The binder, a nanobody, covers a mostly helical surface of a DUF1320 domain-containing protein. Aliphatic side chains lie among acidic and other polar groups there, so the surface offers both nonpolar packing and partners for hydrogen bonds and salt bridges.

Target sequence: MNQFLTPQELRTHAYDEEIKAIIRDDETIALACIDMAVEYAETKLSKHYDTAAIFAARGDDRSALLLQYIKDIAIWRLIGLSNPSIDYEDKKLRYQDAKGWLNEVYKGMPTTFPKKEDTKTTSFTMTSNPKRENYY

Starting binder sequence: QLQLVESGGGLVQAGGSLRLSCTASGSSQIMGWFRQGPGKEREFVAYIFINPGLTYYADSVKGRFTISRDNAKNTLYLQMNSLKSEDTAVYYCAATNIRGGRVYKVWGKGTRVTVSS

All structures and binding outcomes described here are computed predictions, not measurements. Residues are numbered sequentially along each chain, not by an antibody scheme.

At the start, the binder's Phe44, Tyr47, Phe49, Leu54 and Tyr56 lie along the target from Asp26 to Met36, with Phe49 also reaching target Leu81. Binder Ile30 meets target Ile29, binder Ile98 and Val103 share target Ile22, and binder Lys105 pairs with target Asp26. Each step makes swaps in the reference, the best binder so far.

## Step 1: Y47F+F49N

Introducing Y47F+F49N into the binder sharply lowers its predicted affinity. In the reference, Tyr47 hydrogen-bonds to target Asp26, and Phe49 rests against target Ala32 and Leu81. The variant has no reliable placement. Losing the hydroxyl, trading the ring for a polar amide, or both may be responsible.

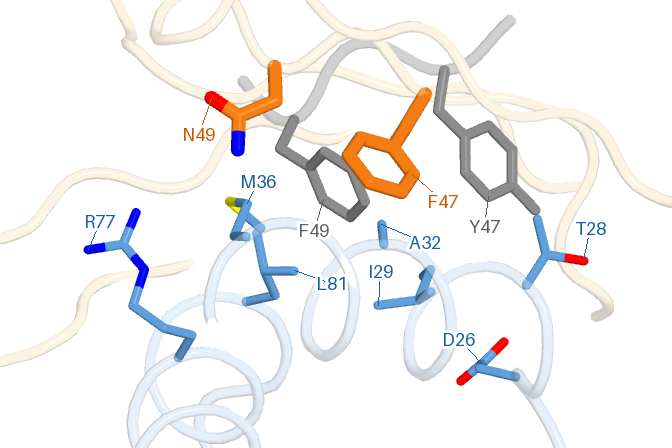
Y47F+F49N, with old side chains in gray, new ones in orange, and target residues including Asp26, Ala32 and Leu81 in blue. In every panel, a dashed line is a polar contact in that particular model; the discussion ignores those that don't recur across predictions.

## Step 2: I30Y+G101L

For mutant I30Y+G101L, modelled binding is greatly diminished. Binder Ile30 ordinarily contacts target Ile29, while Gly101 grazes the target helix from Glu18 to Asp25. Both swaps add bulk, so crowding is plausible, but no dependable complex emerges to confirm it.

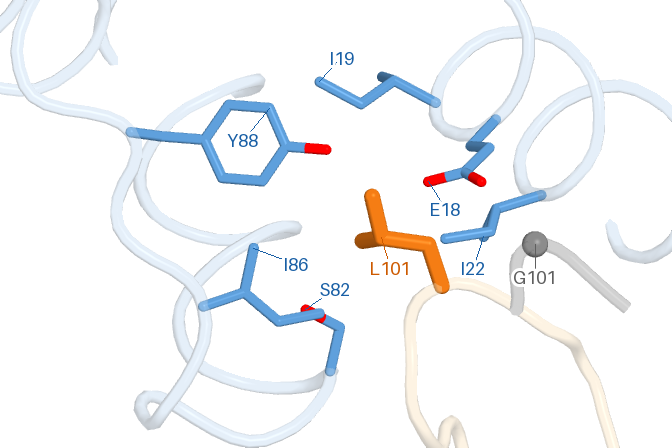
G101L with target Glu18, Ile19, Ile22 and Tyr88.

## Step 3: N51D+P52D

N51D+P52D is predicted to give a much better binder. Asn51 only brushes target Leu81 and Pro52 has no lasting contact, whereas each new aspartate forms a salt bridge with target Arg77. This charge pairing probably explains the gain, though the share of each swap is unknown. Elsewhere, binder Asp59 meets target Met1, and binder Tyr56 loses its hydrogen bond to target Asp35. The variant becomes the reference.

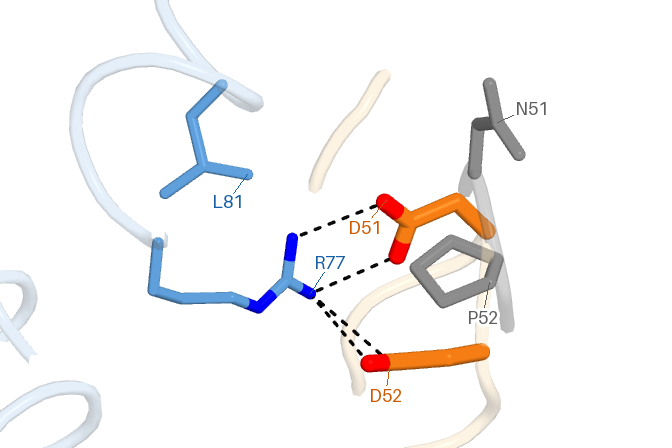
N51D+P52D with target Arg77 and Leu81.

## Step 4: R99N+V103F

Introducing R99N+V103F lowers the computed affinity. Binder position 99 makes little contact before or after. Val103 lies against target Ile22, Asp25 and Asp26; phenylalanine leaves Asp26 and extends to target Ile29, Leu78, Leu81 and Ser82. Despite further gains elsewhere, binder Gln29 loses a hydrogen bond to the backbone of target Leu81, and binder Tyr56 leaves target Thr28. The larger ring may disturb the surrounding fit.

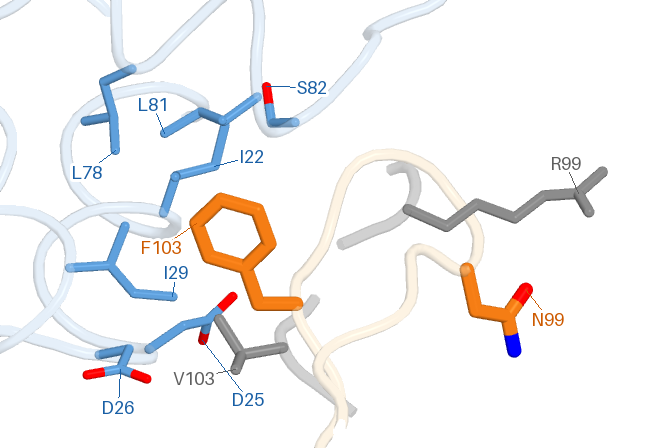
R99N+V103F with target Ile22, Asp25, Asp26, Leu81 and Ser82.

## Step 5: F49G+Y56F

For mutant F49G+Y56F, predicted binding is severely diminished, and no credible arrangement is found. Glycine removes the ring that covers target Ala32 and Leu81. Phenylalanine strips the hydroxyl from Tyr56, which spans target Thr28, Leu31, Ala32 and Asp35. Either loss could matter.

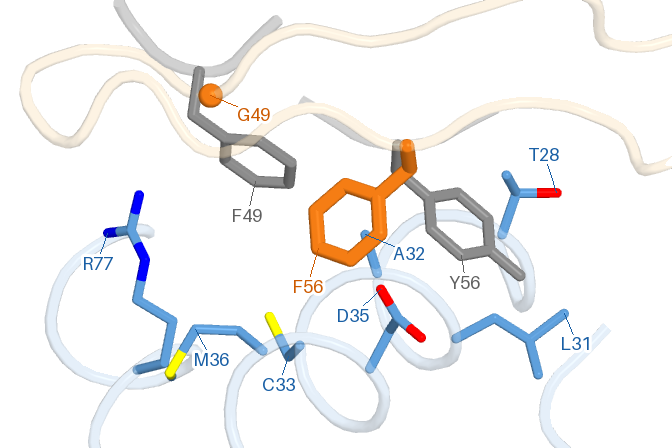
F49G+Y56F laid onto the reference pose, with target Thr28, Leu31, Ala32 and Asp35.

## Step 6: Y56R+V103W

Y56R+V103W is expected to give a much worse binder. A flexible cation replaces the flat ring lying across target Leu31 and Ala32, and a bulky indole replaces valine beside target Ile22. Poor shape matching is a reasonable guess, since the new contacts cannot be assigned.

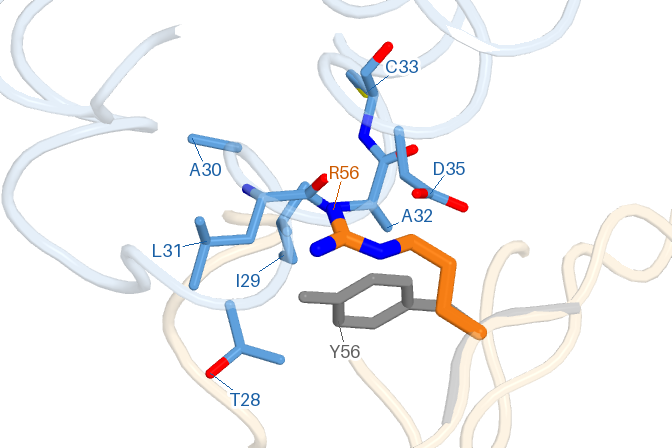
Y56R laid onto the reference pose, with target Thr28, Leu31, Ala32 and Asp35.

## Step 7: I30N+Y56F

Introducing I30N+Y56F greatly lowers modelled affinity and leaves the binder's position uncertain. Asparagine puts a polar amide where Ile30 meets the nonpolar target Ile29, which may be costly. Binder Tyr56 again loses its hydroxyl, and that swap cannot be assumed harmless.

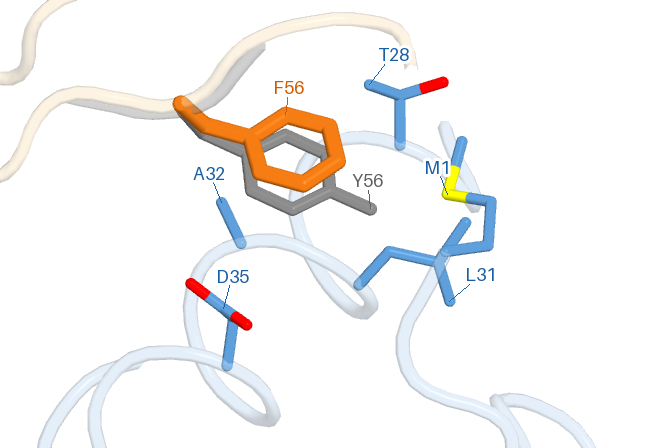
Y56F laid onto the reference pose, with target Thr28, Leu31, Ala32 and Asp35.

## Step 8: Y47M+I98L

For mutant Y47M+I98L, predicted binding is roughly preserved. Methionine keeps the packing of Tyr47 against target Thr28 and Ile29 but lacks its hydrogen bond to target Asp26. Leu98 retains target Ile22, Leu81 and Ser82 and adds Ile29, while binder Gly100 gains a backbone hydrogen bond with target Ser82. The lost bond thus seems dispensable or compensated. Neither swap is carried forward.

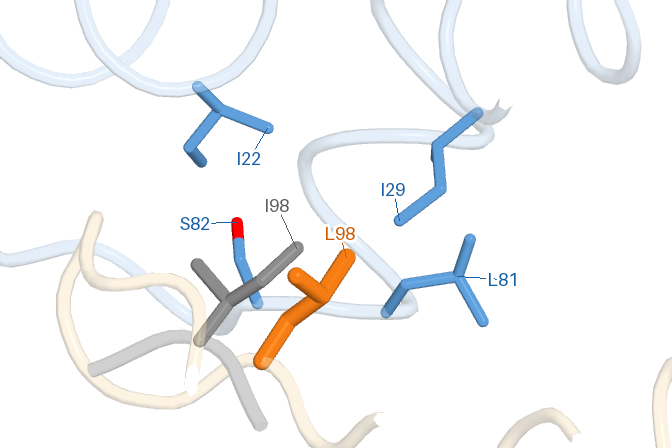
I98L with target Ile22, Ile29, Leu81 and Ser82.

## Step 9: D51G+L54Y

D51G+L54Y is predicted to give a better binder. Glycine gives up one salt bridge to target Arg77, but binder Asp52 keeps the other. Tyrosine retains the contact of Leu54 with target Met36 and adds hydrogen bonds to the backbone of target Asp35 and Met36 and the side chains of target Asp35 and Glu39. These bonds plausibly outweigh the lost charge pair. The variant becomes the reference.

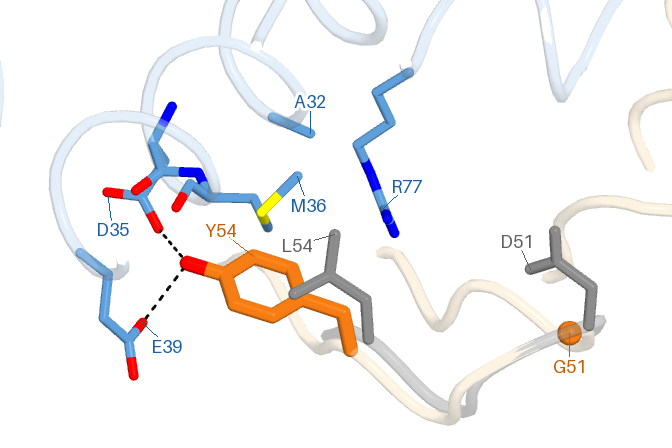
D51G+L54Y with target Asp35, Met36, Glu39 and Arg77.

## Step 10: F49L+R99L

Introducing F49L+R99L sharply lowers the computed affinity, with no trustworthy pose. Binder Arg99 only skims target Asn83, so suspicion falls on position 49, though it is not tested alone. Leucine is nonpolar but may not cover target Ala32 and Leu81 as a phenyl ring does.

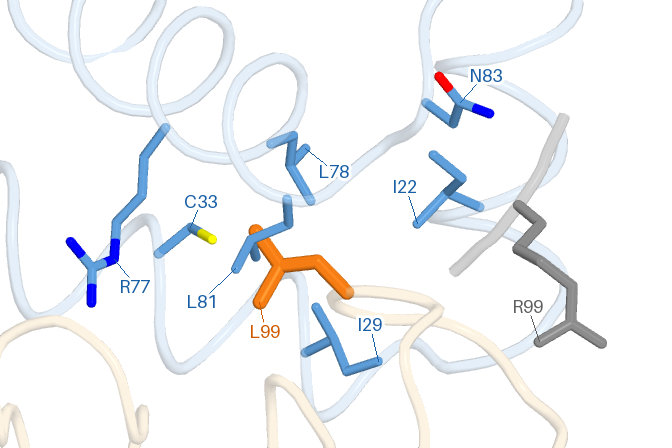
R99L laid onto the reference pose, with target Ile22, Leu81 and Asn83.

## Step 11: Y56N+G101W

For mutant Y56N+G101W, modelled binding is greatly diminished. Asn56 touches target Ala32 and hydrogen-bonds to target Asp35, but abandons the packing of tyrosine against target Thr28 and Leu31. Binder Tyr54 also loses its bond to Asp35. Trp101 reaches far beyond glycine, to target residues including Ile19, Ile79, Pro84 and Tyr88, yet these added contacts either fail to compensate or are themselves unfavorable.

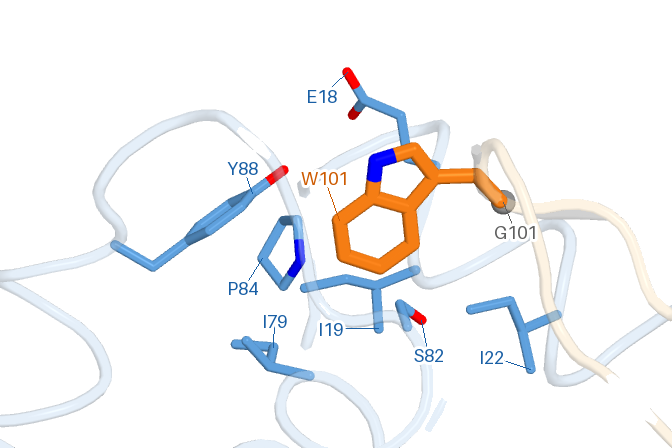
G101W with target Ile19, Ile22, Ile79, Pro84 and Tyr88.

## Step 12: F49H+K105R

F49H+K105R is expected to give a much worse binder, and its placement is unresolved. Histidine is smaller and more polar than phenylalanine, perhaps a poor match for target Ala32 and Leu81. Arginine keeps the charge that Lys105 offers target Asp26, although its different shape could also contribute.

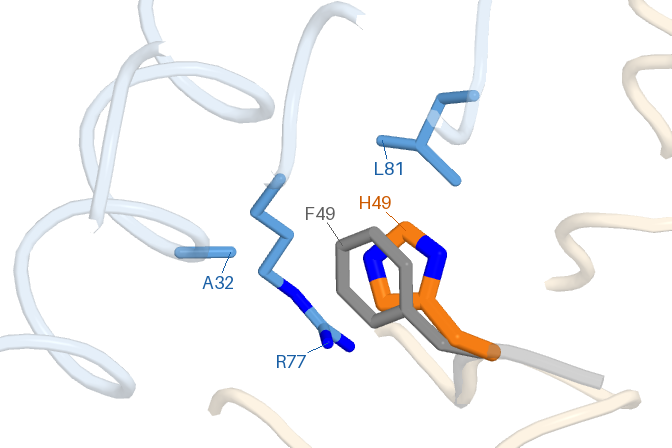
F49H laid onto the reference pose, with target Ala32, Arg77 and Leu81.

## Step 13: Y54S+G101N

Introducing Y54S+G101N greatly lowers predicted affinity. Serine hydrogen-bonds to target Arg77 but surrenders the network that Tyr54 makes with target Asp35, Met36 and Glu39. Asn101 settles against target Glu18, which glycine only grazes. The lost network is the likelier cause.

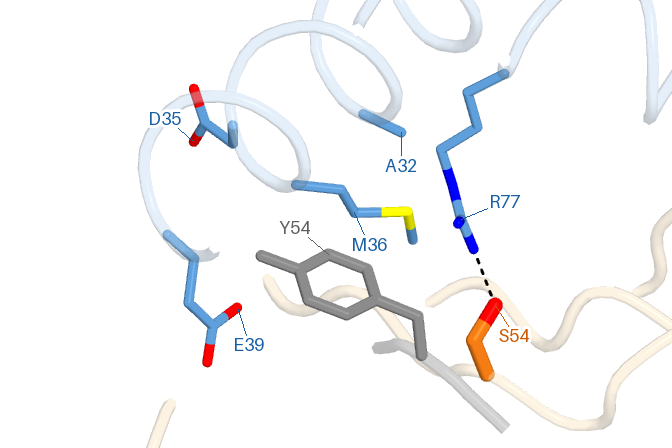
Y54S with target Asp35, Met36, Glu39 and Arg77.

## Step 14: Y56L+K105R

For mutant Y56L+K105R, computed binding is severely diminished. Arg105 maintains the salt bridge to target Asp26. Leu56 keeps target Ala32 and Asp35 but loses Thr28 and Leu31, and binder Tyr54 again loses its bond to Asp35. The parallel with step 11 suggests that Tyr56 both covers the helix and supports its neighbor.

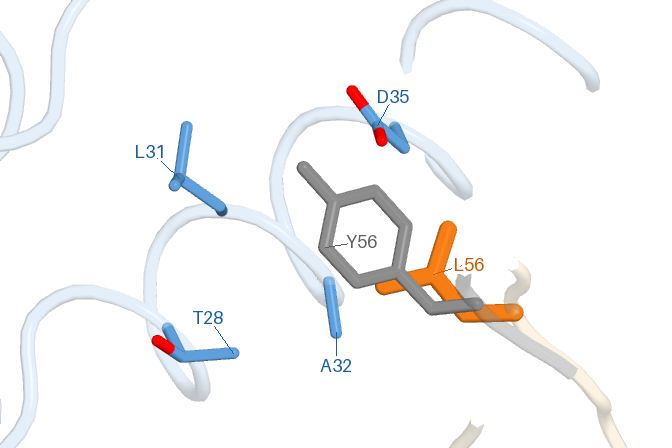
Y56L with target Thr28, Leu31, Ala32 and Asp35.

## Step 15: Y54P+G100R

Y54P+G100R is predicted to give a much worse binder. Proline still contacts target Met36 but makes none of the hydrogen bonds of tyrosine, and it may also distort the backbone. Arg100, like the glycine it replaces, hardly engages the target, which points to position 54 as the main loss.

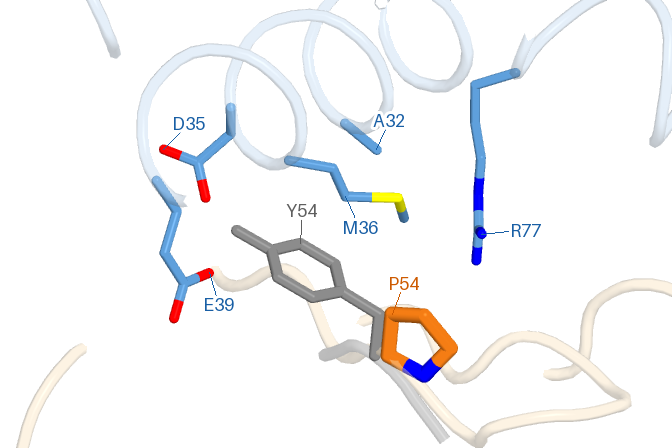
Y54P with target Asp35, Met36 and Glu39.

## Step 16: D52N+V103W

Introducing D52N+V103W lowers modelled affinity. Neutral asparagine loses the salt bridge to target Arg77. Trp103 keeps the partners of valine, adds target Ile29, Leu81 and Ser82, and forms hydrogen bonds with target Ile22 and Asp25; binder Arg102 also pairs with Asp25. The missing charge, the added bulk, or both apparently outweigh these gains.

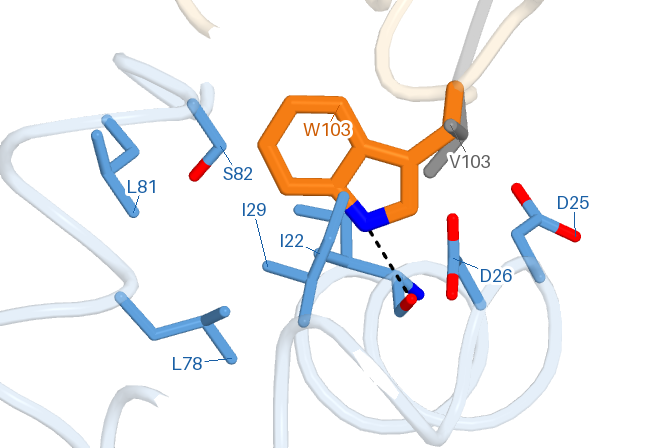
V103W with target Ile22, Asp25, Ile29, Leu81 and Ser82.

## Step 17: Q29D+D52E

For mutant Q29D+D52E, predicted binding is greatly diminished. Binder Asp29 lacks the hydrogen bond that glutamine donates to the backbone of target Leu81. Glu52 keeps target Arg77 and also engages target Lys99, Tyr40 and Tyr95, but the binder shifts, and its Tyr54 loses the bond to the backbone of target Met36. The new contacts may come at the expense of the overall fit.

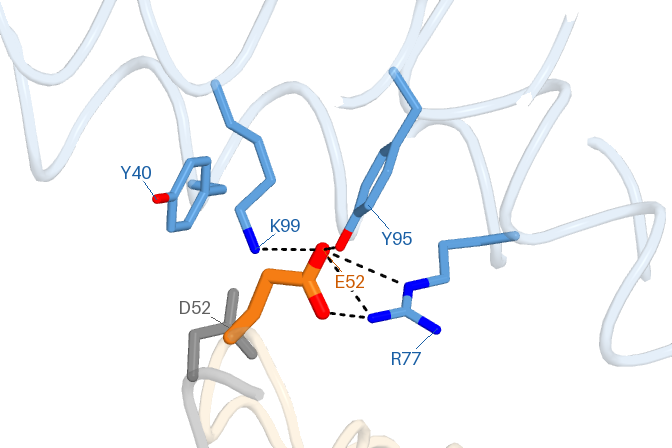
D52E with target Tyr40, Arg77, Tyr95 and Lys99, the old binder laid onto the new pose.

## Step 18: D52E+T96F

D52E+T96F is expected to give a much worse binder. Here Glu52 merely brushes target Met36 and Arg77, and the salt bridge is gone. Phe96, like threonine, makes only glancing contact near target Ile29. Together with step 17, this suggests that length matters at position 52 as well as charge, although neither step isolates the swap.

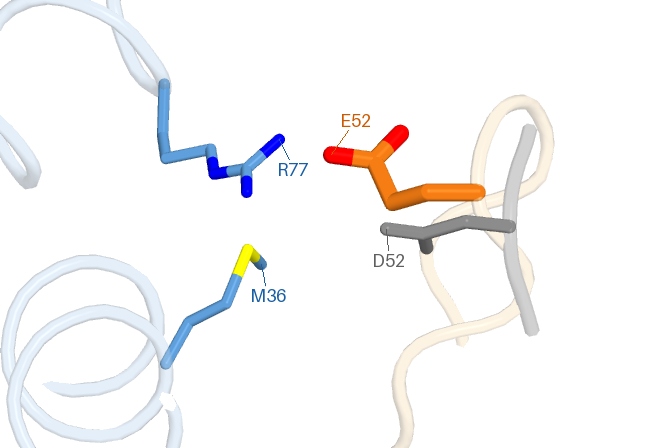
D52E with target Met36 and Arg77.

## The resulting interface

The best design overall is that of step 9, which differs from the start by N51G+P52D+L54Y. It is predicted to bind far better than the start, with moderate confidence in the modelled interface.

Final binder sequence: QLQLVESGGGLVQAGGSLRLSCTASGSSQIMGWFRQGPGKEREFVAYIFIGDGYTYYADSVKGRFTISRDNAKNTLYLQMNSLKSEDTAVYYCAATNIRGGRVYKVWGKGTRVTVSS

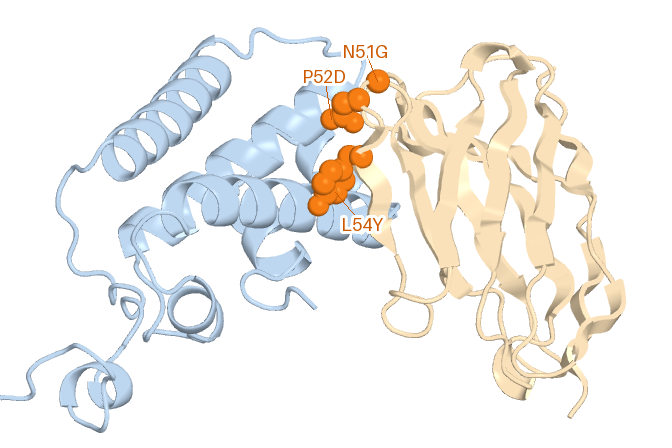
The whole final complex, with the target in pale blue, the binder in pale orange and side chains that differ from the start as orange spheres.

The predictions favor an aromatic center, with binder Phe49 over target Ala32 and Leu81 and binder Tyr56 along the target helix from Thr28 to Asp35. Beside it they favor a short acid, Asp52, facing target Arg77, and Tyr54 hydrogen-bonding around target Asp35, Met36 and Glu39. With those two present, position 51 needs no acid.

Aliphatic side chains at binder positions 30, 98 and 103 cover target Ile22 and Ile29, while binder Gln29 and Lys105 supply polar links to target Leu81 and Asp26, respectively. Methionine at 47 and leucine at 98, which conserve the packing, are tolerated together.

Because swaps come in pairs, individual penalties remain inferences. Within that limit, the predictions argue against replacing binder Phe49, Tyr54 or Tyr56, neutralizing or lengthening Asp52, making position 30 polar or bulky, and enlarging Gly101 or Val103, even when the larger residue touches more of the target.